The starting design was a nanobody (VHH) modelled against a DUF4259 domain-containing protein from an unclassified Nocardiopsis.

Target: MGTWGAGVFENDTAEDLLEALAPMDSGGRERLLVSVLAPAGSVDPAEALAGVALVAVGISGNPVFSGAEDHPGMENWFRRDSLVGICGIALRVLQVMENESHQYWNGWIDEDDKAEALVDVARMKSMLSGG

Starting nanobody: EVQLVESGGGLVEAGGSLRLSCVASGLTFSNYNMAWFRQVPGQEREFVSHISHRGRYTYYADSVKGRFTISRDNAKNAMYLQMNELKPDDTAVYYCAATRASGGPSKLPENYDFWGQGTQVTVSS

Structure prediction before any mutation:
Amino acid sequence: MGTWGAGVFENDTAEDLLEALAPMDSGGRERLLVSVLAPAGSVDPAEALAGVALVAVGISGNPVFSGAEDHPGMENWFRRDSLVGICGIALRVLQVMENESHQYWNGWIDEDDKAEALVDVARMKSMLSGG
Amino acid sequence: EVQLVESGGGLVEAGGSLRLSCVASGLTFSNYNMAWFRQVPGQEREFVSHISHRGRYTYYADSVKGRFTISRDNAKNAMYLQMNELKPDDTAVYYCAATRASGGPSKLPENYDFWGQGTQVTVSS
Repeated sequence: MGTWGAGVFENDTAEDLLEALAPMDSGGRERLLVSVLAPAGSVDPAEALAGVALVAVGISGNPVFSGAEDHPGMENWFRRDSLVGICGIALRVLQVMENESHQYWNGWIDEDDKAEALVDVARMKSMLSGG
Repeated sequence: EVQLVESGGGLVEAGGSLRLSCVASGLTFSNYNMAWFRQVPGQEREFVSHISHRGRYTYYADSVKGRFTISRDNAKNAMYLQMNELKPDDTAVYYCAATRASGGPSKLPENYDFWGQGTQVTVSS
């Protein structure tokens, strides 16, 4: 039996992003983060949400999302002035994604997982607004 | 050209087992989430199981949980469905389907880009 997860880092796409970021220098990390925050219909929403979570963690200093423990120090991966500069983009991603009519939410196999995933979206929004 | 080819279907007595295979070509298999659907004539395709592109996450319809096991072998470009404790209600054409690894796990056929031709599973009572 495999596992399933509803957290923003609990999917293969997000985990691939974290694994790619971990060995990069700060310039590479910043370029990749910016590129994944570009919302569009064919853009990868799971990757974009993981990018928003990284901004939220960096601004708050608090890596609260499940899976963050596999990458100690991720709250320091990005310079704060860089994160402040893209916080507006991250908030726009959340504004698009919090709408349950967005295609990303269509057809989830388990409704309890979907509800839990929406809790993470709300948490990211609070973290970015408080920061 | 992308091709997904199912095999392993057949006739089996209730309580029996079958193992379905899906072999993919024409795509980078490890970039695709994979799923099994099934269809009875005159009805919509029904979600059976889903596996994430690296294989870390698996999902099942309630009707098959505990009886079916999805797996994949990315080195062989293959996905499998081990079906145990088969029931007459499992009789259907089984399809493998693929979608780019870019979203949450989906039970909706329209979220899948590529489909196999199907393999018949018939469970006699």

Numbering is sequential along each chain, not an antibody scheme. The binder's CDR2 sat on an acidic helix, with S52 through G55 hydrogen bonded to target D12, and R54 and R56 forming salt bridges among D12, E15, D16 and E19. CDR3 lay along the target's N106 to I109 loop, and framework F47 also touched I109. All structures and outcomes here were computed, not measured.

Step 1 tried A101P, G103L and K107P in CDR3. A101 and G103 had only grazed the target, while K107 shared a backbone hydrogen bond with target G107. The variant came out far behind in the prediction, with no reliable pose. Proline cannot donate a backbone hydrogen bond, one plausible cause among three mutations.

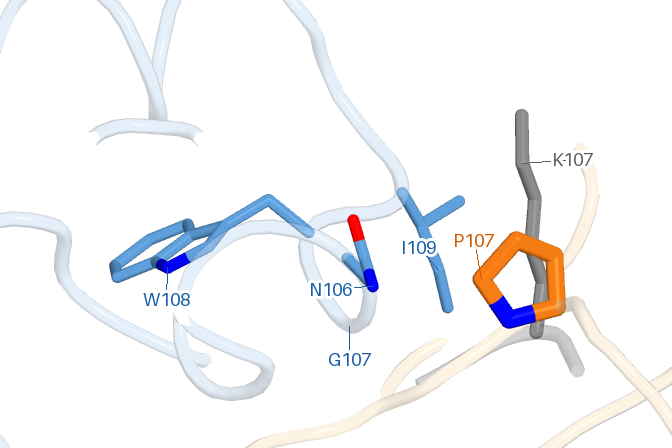
K107P beside target N106 to I109, with the old side chain gray, the new one orange and target residues blue. These views use one predicted model apiece and draw its polar contacts as dashes; the text follows the consensus of the predictions, so the two can differ.

Step 2 made S52D and R54E. S52 had hydrogen bonded to target D12, and R54 had paired with D16 and E19. Predicted affinity decreased sharply, and no convincing complex emerged. The acidic helix probably repelled the added negative charges.

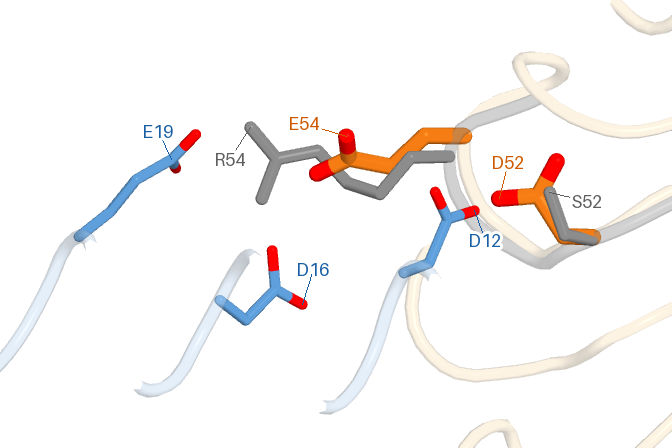
R54E and S52D, overlaid on the earlier pose, with target D12, D16 and E19.

Step 3 combined Y57N and T58K. Y57 had spread across target T3, W4 and E10 to D12 and hydrogen bonded to E15, while T58 bonded to T3 through its backbone. The pair was far superior by the score and became the current lead. N57 rested only on W4, and K58 just brushed T3. Binder R56 left D12 and gained W4, while R54 reached E15 and P105 reached W108. Removing the bulky ring may have let both loops settle, or the lysine may have suited the acidic target.

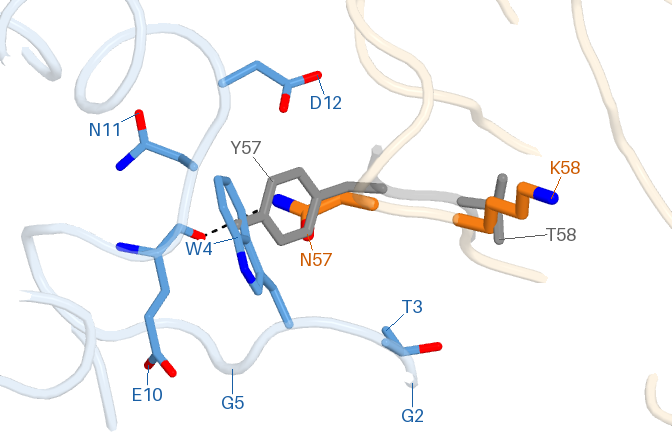
Y57N and T58K near target T3, W4 and E10 to D12.

Step 4 introduced P105M and S106N. P105 had lain against target W108 and shared a backbone hydrogen bond with I109, whereas S106 made only glancing contact. This was much inferior by the score. M105 kept W108 but lost the bond, and binder H50 came off I109. Proline's rigidity may have been holding the loop in shape.

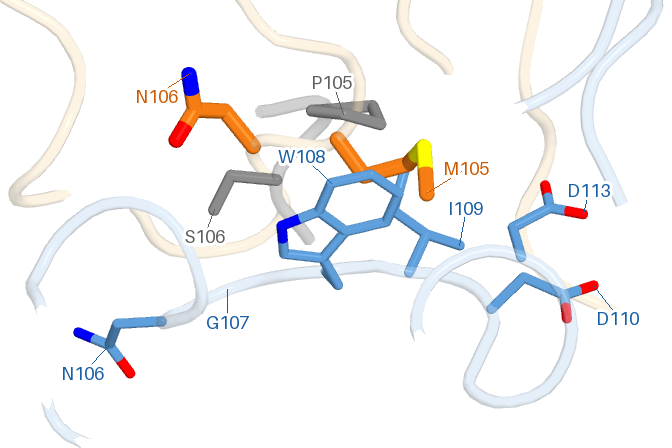
P105M and S106N along target N106 to D110.

Step 5 paired K58E with L108D. K58 had been skimming target T3, and L108 had rested on N106 and G107. Predicted affinity decreased. E58 gained backbone hydrogen bonds to T3, but D108 retained little of the leucine's contact. Extra negative charge or lost packing likely outweighed the new bonds.

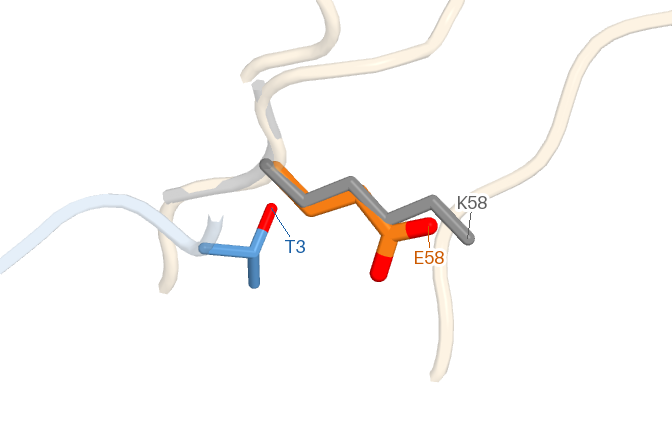
K58E next to target T3.

Step 6 brought R54V, S106R and L108F. R54 had salt bridges to target D16 and E19, while S106 and L108 bordered G107. The variant fell far behind in the prediction and had no dependable pose. Valine cannot form those bridges, though the larger CDR3 residues may also have interfered.

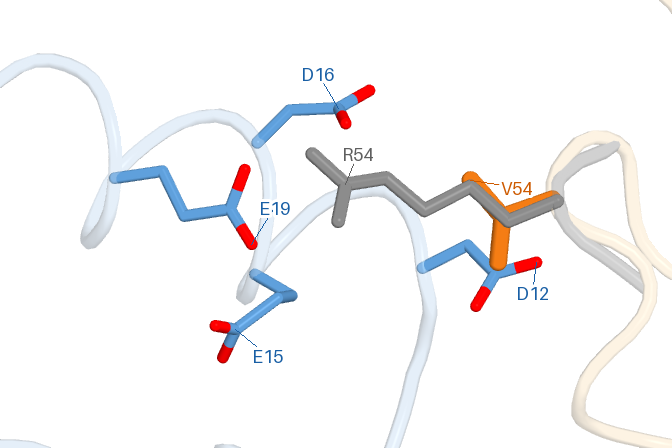
R54V, overlaid on the earlier pose, with target D12, E15, D16 and E19.

Step 7 tested T99S and A101L. T99 had no persistent contact, and A101 lightly touched target T13 and D44. The score was essentially unchanged, so neither was kept. S99 stayed clear and L101 only grazed D44, which suggested that both were peripheral.

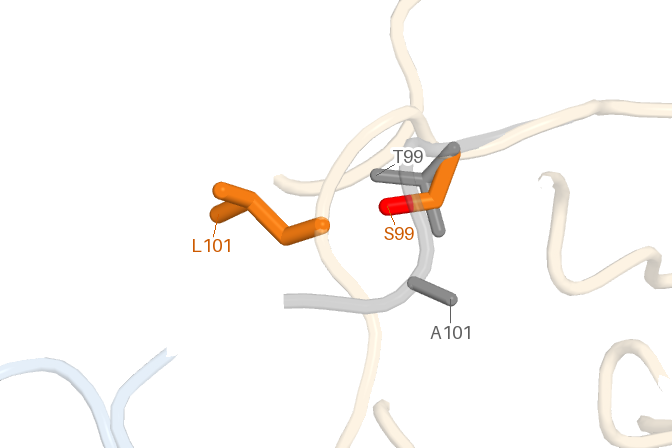
A101L and T99S, with the old binder overlaid and no target residue near enough to draw.

Step 8 used A101L again, with G103N and L108I. A101 and G103 had been marginal contacts, the latter near target Y104, while L108 leaned on N106 and G107. This came out ahead in the prediction, and all three entered the current lead. N103 hydrogen bonded to the backbone of target Q103, I108 rested on G107, and L101 remained marginal. The new bond was a plausible contributor, though no variant isolated it.

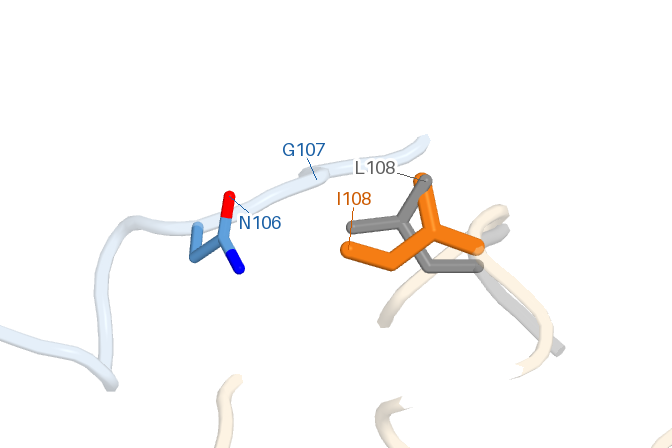
L108I beside target N106 and G107.

Step 9 made N57Q, G104S and I108V. N57 had touched target W4 and bonded to the E10 backbone, G104 had a backbone hydrogen bond with target Y104, and I108 lay on G107. The result was inferior by the score. Q57 kept both contacts and V108 still met G107, but S104 traded its bond for packing on W108. Binder R56 and K58 also lost their bonds to T3. Those backbone links apparently mattered more than the contacts gained around target T13, V43 and D44.

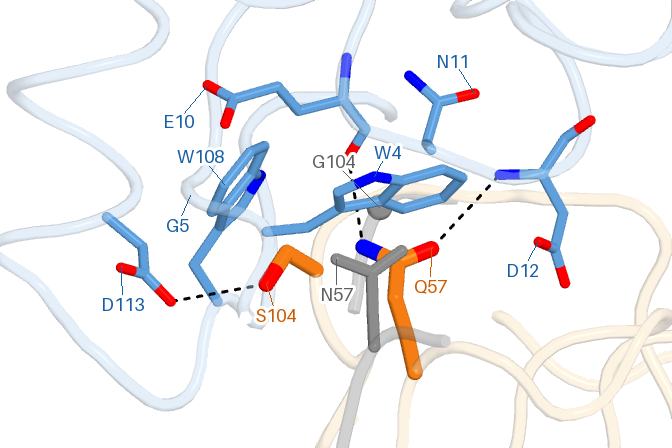
N57Q and G104S with target W4, E10, N11 and W108.

Step 10 combined Y59L and S106N. Y59 had covered target M1, G2 and I109, while S106 sat loosely by G107. Predicted affinity dropped steeply, leaving no trustworthy pose. Leucine may have been too small to span both target segments, but S106N had also featured in step 4's loss.

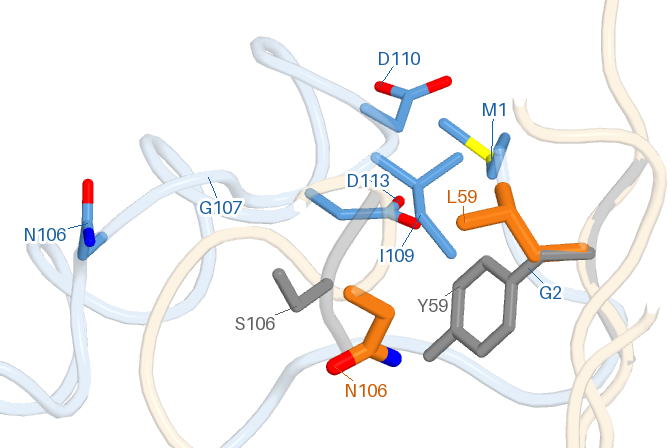
Y59L and S106N, overlaid on the earlier pose, with target M1, G2, G107 and I109.

Step 11 tried N57T and S106Y, replacing the asparagine that met target W4 and E10 and the serine beside G107. It came out well behind in the prediction, without a settled binding mode. Threonine may have lacked the reach for the E10 bond, or tyrosine may have crowded the target loop.

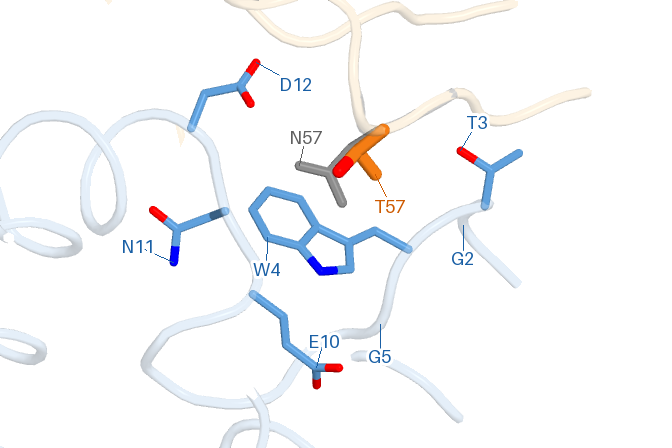
N57T, overlaid on the earlier pose, near target T3, W4 and E10.

Step 12 introduced G55N and N103Y. G55's backbone had bonded to target D12, and N103 to the Q103 backbone. By the score this was far inferior, and its placement was uncertain. The CDR2 turn may have needed glycine's flexibility, and tyrosine was probably a poor substitute for the small amide.

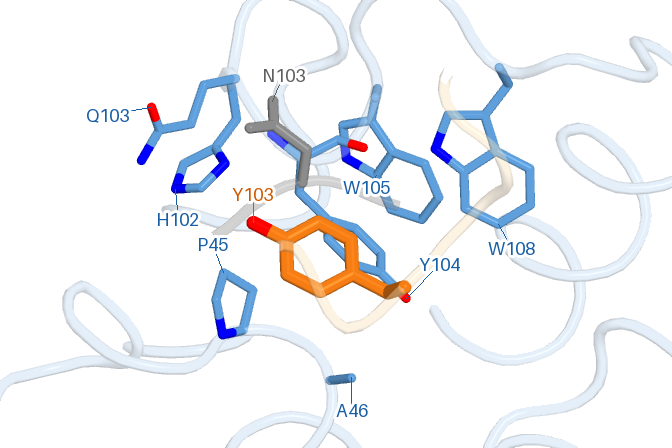
N103Y, overlaid on the earlier pose, near target P45, Q103 and Y104.

Step 13 changed CDR3 with S102K, G104I and K107T. S102 had brushed target P45, Q103 and Y104, while G104 and K107 made backbone bonds to Y104 and G107. Predicted affinity decreased greatly, and no pose could be trusted. If even serine had disturbed the bond at 104, branched isoleucine probably fitted worse.

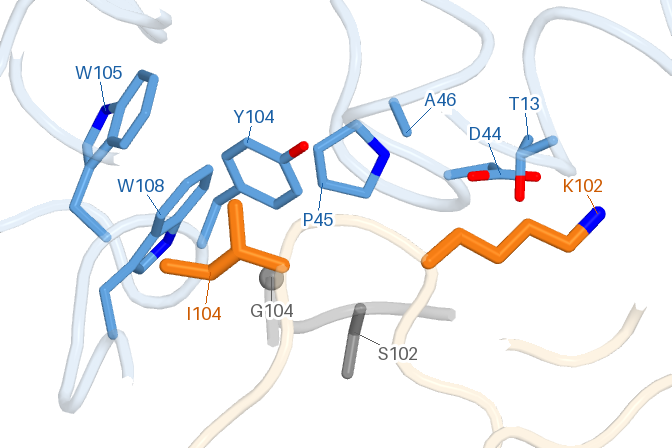
S102K and G104I, overlaid on the earlier pose, with target D44, P45, Y104 and W108.

Step 14 paired N31S with H50F. N31, in CDR1, had no lasting contact, and H50 lay against target I109. The variant was superior by the score and became the current lead. S31 stayed off the target and F50 remained on I109. Binder Y59 gained contact with D110 and a hydrogen bond to D113, and N57 bonded to the T3 backbone. A nonpolar ring likely suited isoleucine better, although N31S could have helped indirectly.

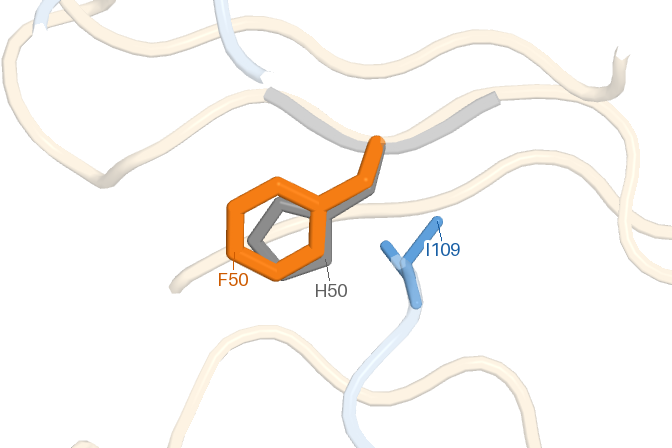
H50F against target I109.

Step 15 made F50H, H53Y and S106Y. F50 had pressed on target I109, H53 had bonded to D12 and D16, and S106 now bonded to the G107 backbone. This landed far behind in the prediction, with no credible pose. Histidine at 50 had allowed a pose before, so the bulky tyrosines were the likelier cause.

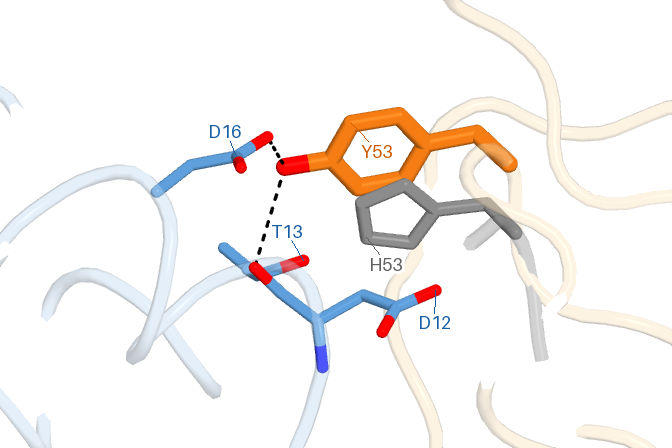
H53Y with target D12, T13 and D16.

Step 16 combined F50I, R56K and G104S. F50 had contacted target I109, R56 had lain on W4 while pairing with E15, and G104 had bonded to Y104. The score was much inferior and the pose unresolved. Lysine keeps the charge but lacks arginine's flat group for packing on tryptophan, though either other mutation could have been responsible.

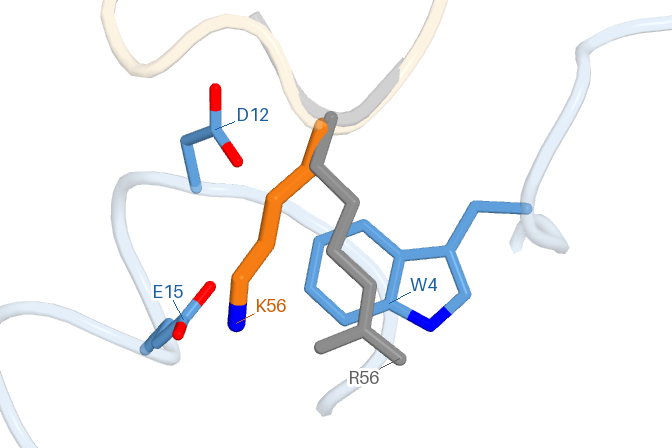
R56K, overlaid on the earlier pose, with target W4, D12 and E15.

Step 17 tried L101S and K107P. L101 had skimmed target T13, D44 and P45, and K107 had a backbone bond to G107. Predicted affinity decreased substantially. S101 only grazed T13, and P107 touched G107 and I109 but lost the bond, as did binder S106. As in step 1, proline's missing backbone NH was a likely culprit.

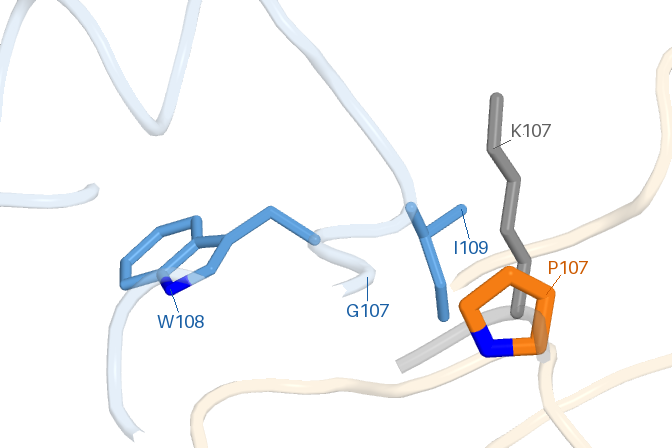
K107P beside target G107, W108 and I109.

The best design was the one from step 14, carrying N31S, H50F, Y57N, T58K, A101L, G103N and L108I. It came out far ahead of the start in the prediction, with a confidently modelled interface.

Final nanobody: EVQLVESGGGLVEAGGSLRLSCVASGLTFSSYNMAWFRQVPGQEREFVSFISHRGRNKYYADSVKGRFTISRDNAKNAMYLQMNELKPDDTAVYYCAATRLSNGPSKIPENYDFWGQGTQVTVSS

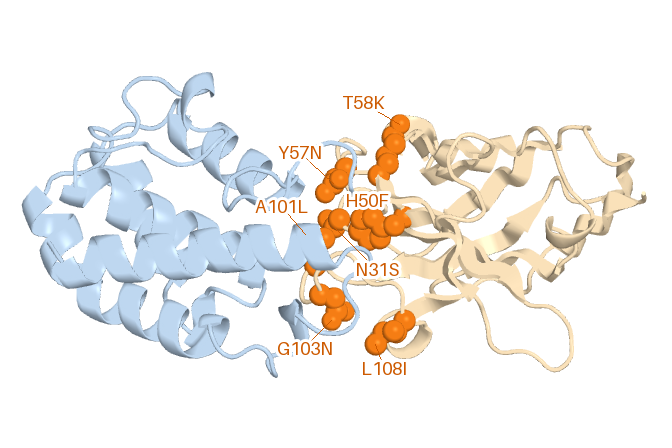
The final complex, with the target pale blue, the binder pale orange and side chains that differ from the start as orange spheres.

For this target, the predictions favor a positively charged, hydrogen-bonding CDR2, with S52, H53, R54, G55 and R56 facing target D12, E15, D16 and E19. They prefer a compact amide at binder 57 by target T3 and W4, alongside K58, and aromatics at 47, 50 and 59 around target I109. In CDR3 they favor a small polar residue at 103, an aliphatic one at 108, and G104, P105, S106 and K107 preserving the bonds to the target's Y104 to I109 backbone. Since mutations came in groups, these individual preferences are inferences. The predictions argue against added acidic residues, side chains on the glycines at 55 and 104, anything larger than serine at 106, and proline at 107.